# Editing a nanobody against FP21

The starting design is a nanobody modelled against a largely helical face of cytosolic glycoprotein FP21.

Target: MSTIKLESADEKVFEVERDIACMAVTIKNMLEDIGETDTAIPLPNVTSNILEKVLEYCKHHKEHPTPQQDEKKDEKRLDDIPPWDREFCKVDQPTLFELILAANYLDIKPLLDVTCKTVANMIRGKTPEEIRKIFNIKNDFTPEEEEQIRKENEWCEDKGN

Starting binder: EVKLVESGGGLVQPGGSLRLSCAASGRNISLLATGWYRQTPGKQRDLVAGIFSNGITVYGDSVKGRFTISRDNTKNTVYLQMNSLKPEDTAVYYCAALDLNQPRNGVTFYWGQGTQVTVSS

Here is the predicted structure of the unmutated complex.
Amino acid sequence: MSTIKLESADEKVFEVERDIACMAVTIKNMLEDIGETDTAIPLPNVTSNILEKVLEYCKHHKEHPTPQQDEKKDEKRLDDIPPWDREFCKVDQPTLFELILAANYLDIKPLLDVTCKTVANMIRGKTPEEIRKIFNIKNDFTPEEEEQIRKENEWCEDKGN
Amino acid sequence: EVKLVESGGGLVQPGGSLRLSCAASGRNISLLATGWYRQTPGKQRDLVAGIFSNGITVYGDSVKGRFTISRDNTKNTVYLQMNSLKPEDTAVYYCAALDLNQPRNGVTFYWGQGTQVTVSS
């Protein structure tokens, strides 16, 4: 059993079984490009707290193999989330969004799928105003941009971008 | 930073079809979801359809089975195929997108300018 080293954006090193790490296609491709190495593979877009969660997901699914990738791809049942995965996604919203970004960057399709389903369930049947409240959407906007969005009654700030 | 441009609206008879397009452009695009809302005068914008980065789709109840959302990642374009159109589908259809560039500070909504769809005999 071989392990590899991953380095998070905040420079923490994780020693991970190769099979678990390669559930991330991005890491698998990096390993194929550089070959066997003792040097930590940098993941500059993933912080250590998010990488911990990602590795927890990958380890669980390695140790409890289920055919989740055979789920009904042409039937997007938003309630069809395995029980463990549903509990895994009970995290605060910033963490959930970071997991989506990490799953996309690392190309971990099952993780991307379950996290996206979680977000979709939160917004199904909601108006843009309700979605903005649920996700606290306002931050890097200037006061003028936020006021423009509010005046547009649920609209984005497409004012001369 | 992301610009959304809709096209494909117009006048159509009941039972007819239209295909809307929403092309996204701008700097490094990292969209969680892209979709369509529609608005009639005096009402709030209602969800029509959305598609997530993993391909998951969602639909408003009134359009399920008649509308299909799809995405062409090579063109950064999302399509809404609208079949079996009814007069109550008459609205301005807005493309909307959720951008994940800064999830810790919240995500950003982007909106297109809208395209009119009119279903009338």

Numbering is sequential along each chain, not by antibody convention. In the binder's CDR2 loop, F52 rests on target V119, A120 and I123. In CDR3, L100, V107 and F109 cover hydrophobic target residues including F97, I131 and I137, while framework Y37, R45 and W111 gather around target P128.

All structures and binding effects here are computed, not measured. Each trial edits the best binder so far, called the template.

## 1. L98I, P103G, F109M

What do L98I, P103G and F109M do to the strength of the complex? They are predicted to weaken it greatly.

Binder F109 lay against target I131 and I137, while the other two residues only grazed the surface. The variant has no reliable pose, so contacts cannot explain the loss.

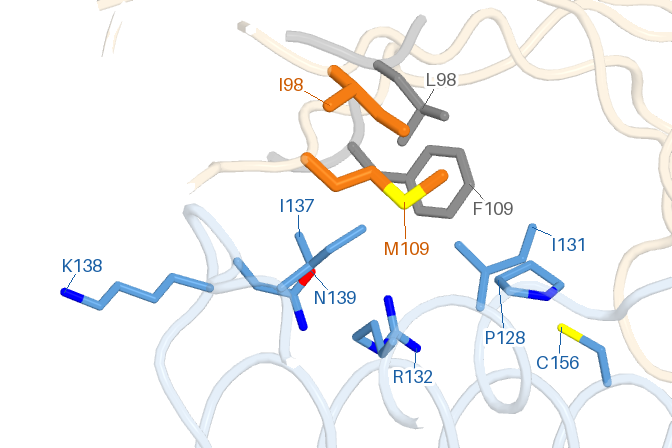
F109M and L98I with target I131 and I137, old side chains in gray, new in orange and target residues in blue. Each close-up shows one of several predicted models, with close polar atoms joined by dashes; the text counts only contacts that most of the models share.

## 2. N54G, R104E, F109L

If the template acquires N54G, R104E and F109L, which way does binding move? Downward, the prediction says.

Glycine gives up N54's packing and its hydrogen bond to target D113, which may be the cost. In a shifted pose, its backbone bonds to target K109. Binder L109 trades target I131 for D140, and E104 stays marginal.

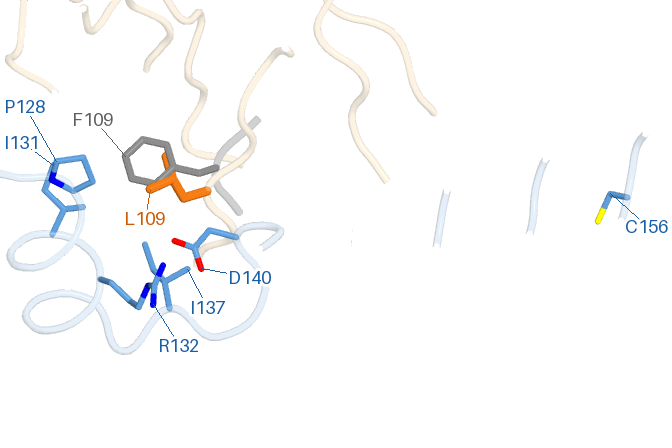
F109L with target I131, I137 and D140.

## 3. N54S, Q102P, N105G

Are N54S, Q102P and N105G harmful or helpful? Very helpful, by prediction, and this becomes the template.

Serine keeps contact with target L112 and C116, and a backbone hydrogen bond to target K73 replaces the bond to D113. As the pose shifts, binder L98 gains target F135, binder N101 gains F97, and binder L100 trades I100 and L101 for V119. Positions 102 and 105 make no lasting contact, but rigid proline and flexible glycine may reshape CDR3. No edit can take sole credit.

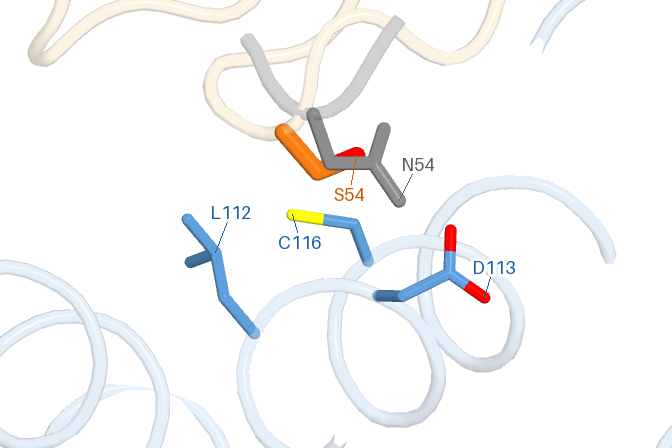
N54S with target L112, D113 and C116.

## 4. S54E, V58I, L100W

What do S54E, V58I and L100W do to the complex? They weaken it in the model.

Binder I58 gains packing against target L78, I123 and R124, and W100 adds target I100. However, glutamate loses serine's contacts and brushes target D113, where like charges may repel. The pose shifts, parting binder N101 from target F97.

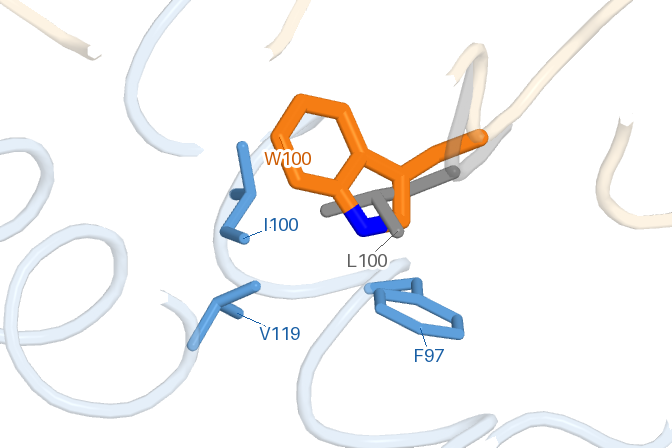
L100W with target F97, I100 and V119.

## 5. L31N, F52Y, S53W

Suppose the template takes L31N, F52Y and S53W: where does binding go? It is expected to fall.

Binder N31 gains a hydrogen bond to target N104, Y52 keeps phenylalanine's partners, and W53 settles against target I100 and C116. Yet the pose moves, and binder N101 and V107 lose target F97 and F135 respectively. Extra bulk in CDR2 may displace CDR3.

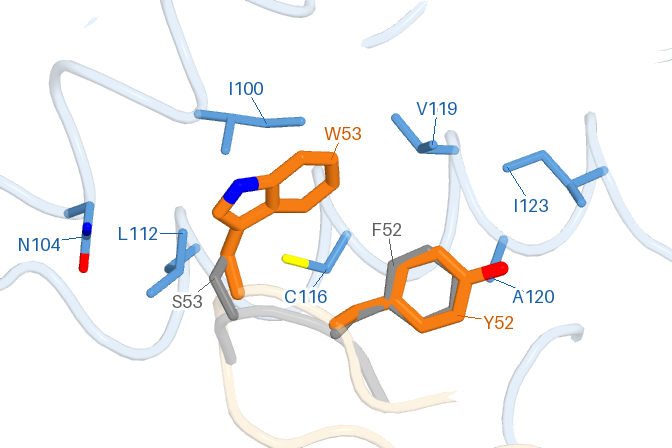
F52Y and S53W with target I100, C116, A120 and I123.

## 6. S30A, S54M, T57K

Do S30A, S54M and T57K harm or help? They are predicted to harm badly.

Binder S30 and T57 were peripheral, whereas S54 sat against target L112 and C116, where methionine may be too long. No dependable pose emerges to test that idea.

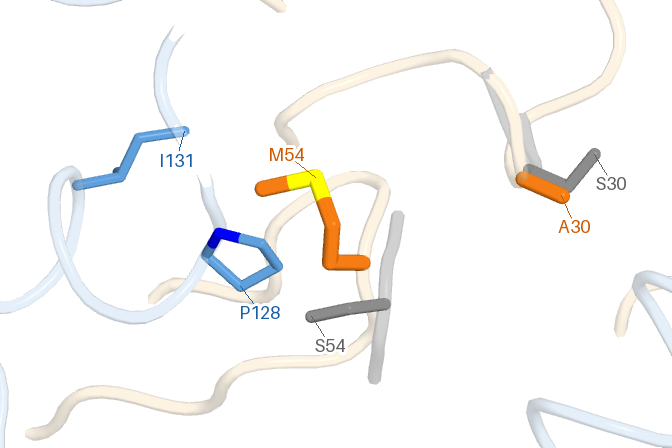
S54M and S30A with target P128 and I131, the old binder overlaid on the new pose.

## 7. F52E, S54R, I56L

How do F52E, S54R and I56L affect the complex? Its computed strength drops sharply.

Binder F52 covered target C116, A120 and I123, with S54 on neighbouring L112 and I56 on K117. Burying charges on this mostly nonpolar patch is probably costly, though the new pose is uncertain.

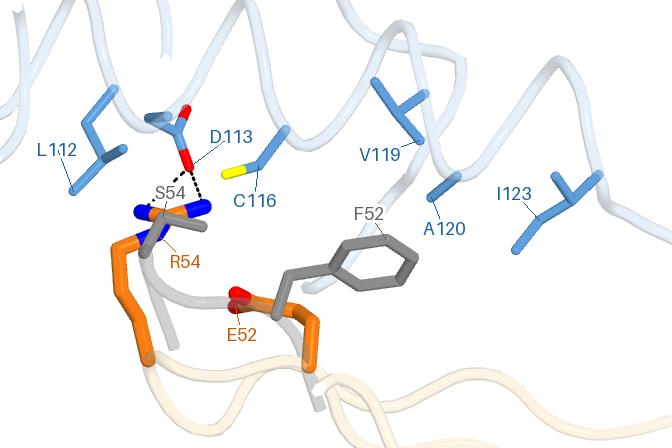
S54R and F52E with target L112, C116, A120 and I123.

## 8. S54M, T57Y, V107F

With S54M, T57Y and V107F, which way would binding move? Far downward, in the model.

All three enlarge side chains. Binder V107 fitted among target F97, F135 and I137, where a ring might crowd, but methionine at 54 is also a suspect. The variant cannot be placed reliably.

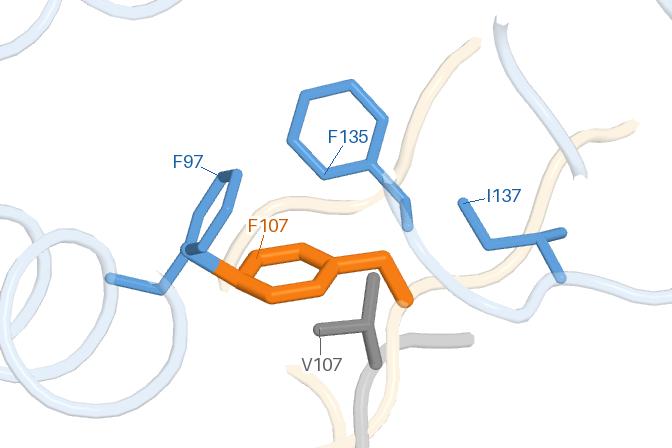
V107F with target F97, F135 and I137.

## 9. F52L, S53L, I56D

Are F52L, S53L and I56D a help or a hindrance? A severe hindrance to predicted binding.

The edits remove the ring on target A120 and I123, enlarge a lightly touching serine, and replace the hydrophobic contact on target K117 with a charge. Lost packing is plausible, but the new contacts are unresolved.

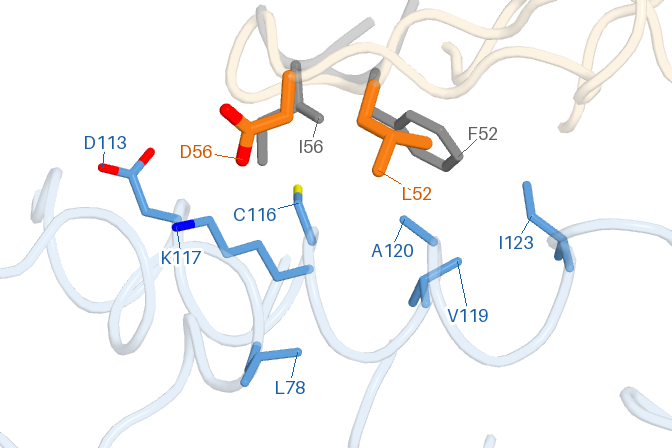
F52L and I56D with target K117, A120 and I123.

## 10. F52G, S54P, Y110R

What do F52G, S54P and Y110R do to binding strength? They are expected to cut it steeply.

Glycine removes the ring covering target C116, A120 and I123, and proline constrains a backbone that bonded to target K73. Binder Y110 had no stable contact. Without a trustworthy pose, damage to CDR2 is only an inference.

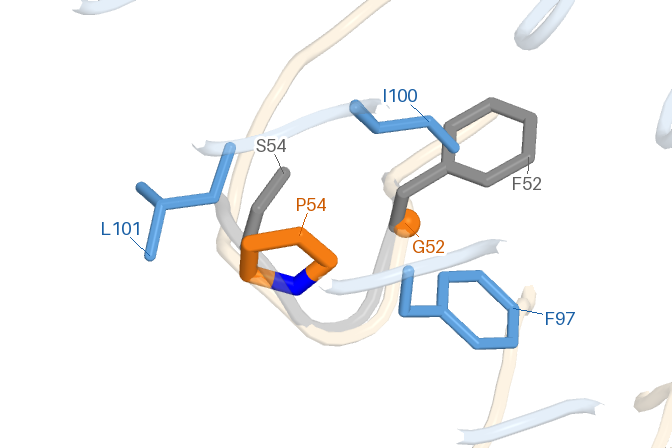
S54P and F52G with target F97, I100 and L101, the old binder overlaid on the new pose.

## 11. F52G, N101F, F109H

If the template gains F52G, N101F and F109H, where does binding head? Far down, by prediction.

Besides losing F52's ring, the binder alters N101, which met target F97 and L101, and puts a more polar ring where F109 met target P128, I131 and I137. Any could matter, and no clear pose forms.

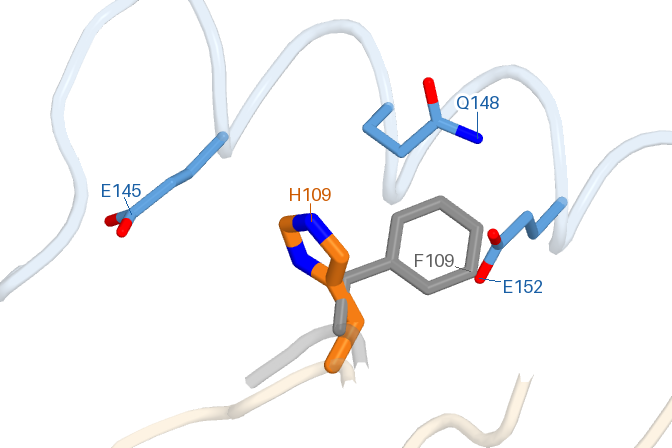
F109H with target E145, Q148 and E152, the old binder overlaid on the new pose.

## 12. S54R, N101Y, V107I

Are S54R, N101Y and V107I harmful or helpful? Very harmful, as modelled.

Each enlarges a residue already seated on the target, S54 on L112 and C116, the others on F97. Crowding is a reasonable guess, but the pose is too uncertain to show it.

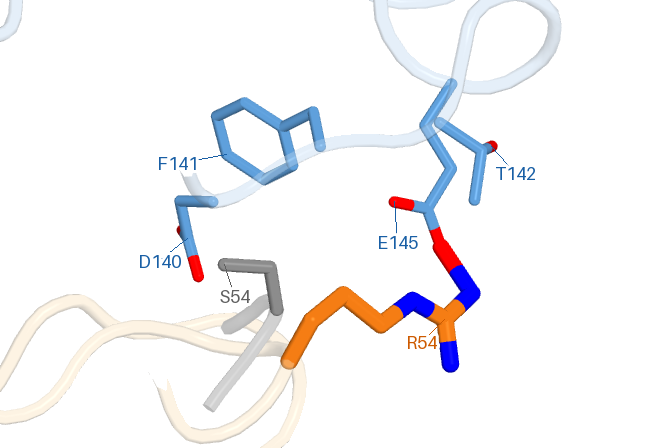
S54R with target D140, F141 and E145, the old binder overlaid on the new pose.

## 13. S30N, V58I, F109M

What do S30N, V58I and F109M do to the complex? They are predicted to strengthen it, and this becomes the template.

With a shift in pose, binder N30 turns a glancing contact with target N104 into a backbone hydrogen bond. I58, one carbon larger than valine, lies against target L78 and R124. Flexible M109 keeps target I131 and I137 and trades P128 for D140. V58I and F109M both appeared in losing trials, so accompanying edits matter.

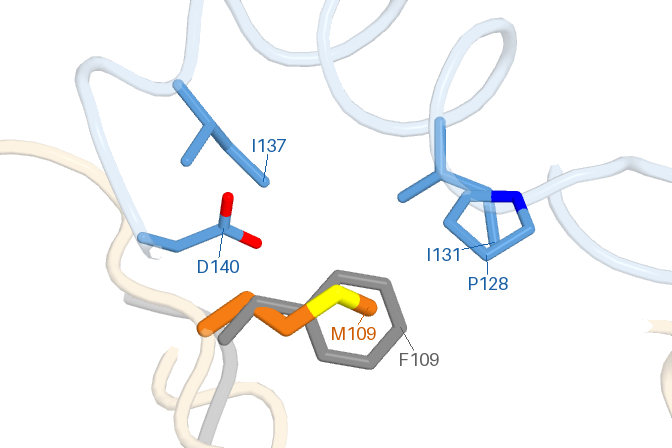
F109M with target P128, I131, I137 and D140.

## 14. N28G, N30I, T57I

Given N28G, N30I and T57I, which way does binding move? Downward, in the computation.

Binder I30 loses the hydrogen bond to target N104, I57 loses a faint touch on target L78, and position 28 stays uninvolved. Binder L32 gains packing, but N101 leaves target F97 and L101. The losses seem to outweigh the gains.

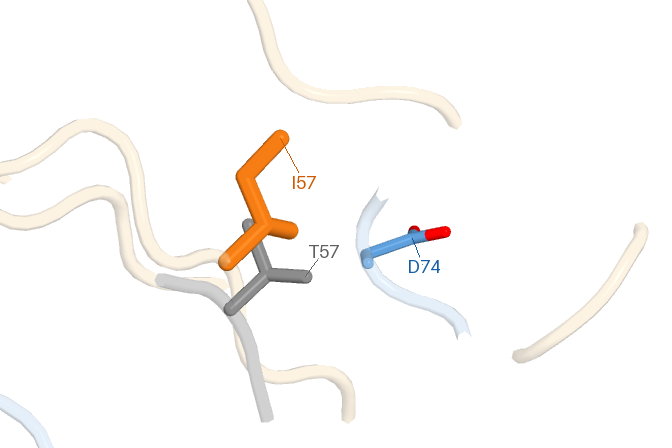
T57I with target D74.

## 15. T34M, S53L, I56D

Do T34M, S53L and I56D help or hurt? They hurt predicted binding.

Binder I56 spanned target L78, D113, C116 and K117. Aspartate retains packing only on K117 and sits near D113, probably repelling it. Binder L53 swaps target L112 for I100, and position 34 makes no lasting contact.

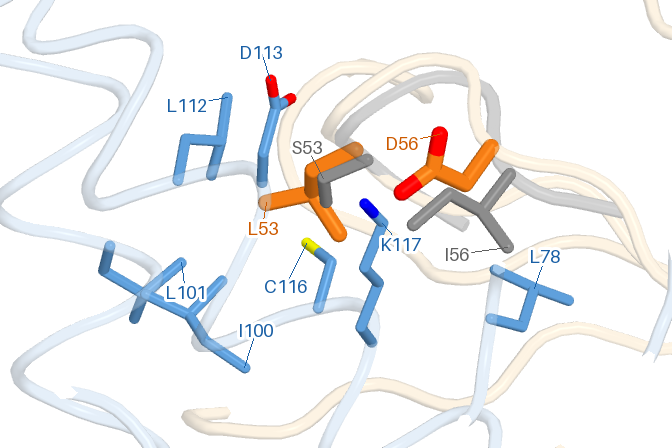
I56D and S53L with target I100, L112, D113 and K117.

## 16. F52L, I56T, P103G

What do F52L, I56T and P103G do to the complex? They lower its modelled strength.

Binder L52 no longer reaches target I123, and T56 keeps only target K117, while position 103 stays off the interface. Binder I58 picks up target A120 and I123, apparently too little to make up for the smaller side chains.

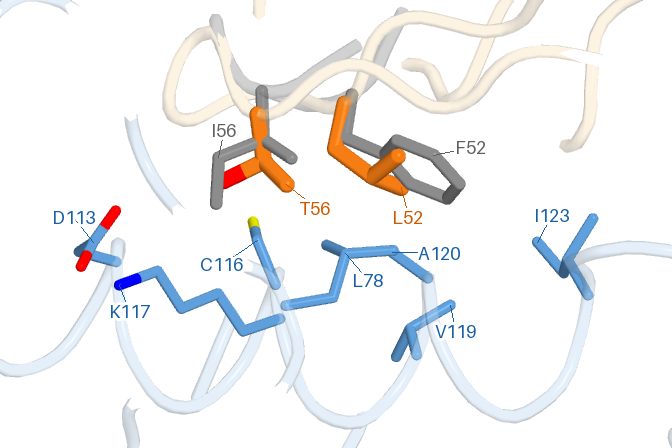
I56T and F52L with target L78, C116, K117 and I123.

## What the target wants

The best design comes from trial 13 and is predicted to bind far better than the start. It carries S30N, N54S, V58I, Q102P, N105G and F109M.

Final binder: EVKLVESGGGLVQPGGSLRLSCAASGRNINLLATGWYRQTPGKQRDLVAGIFSSGITIYGDSVKGRFTISRDNTKNTVYLQMNSLKPEDTAVYYCAALDLNPPRGGVTMYWGQGTQVTVSS

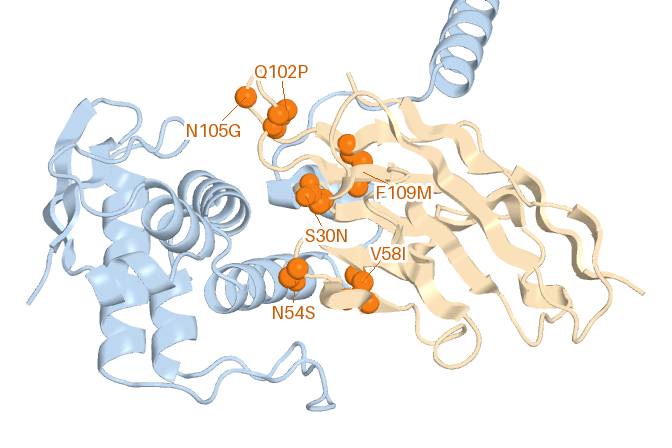
The final complex, with the target pale blue, the binder pale orange and side chains that differ from the start as orange spheres.

The predictions favor close hydrophobic packing, though grouped edits make each preference an inference. In CDR2, they favor phenylalanine at 52 on target C116, V119, A120 and I123, small serines at 53 and 54 beside target L112, and isoleucines at 56 and 58 around target L78.

In CDR3, they favor moderately sized side chains: L98, L100, N101 and V107 across target F97 and F135, and a hydrophobic residue at 109 on target I131 and I137. Polar contacts complete the modelled interface, with binder N30 bonding to target N104 and binder R45 forming a salt bridge to target E145, while the framework holds target P128.

The predictions argue against replacing F52, putting bulk at 53, bulk or charge at 54, or an acid near target D113. They also disfavor most changes that buy a local contact while pulling binder N101 away from target F97.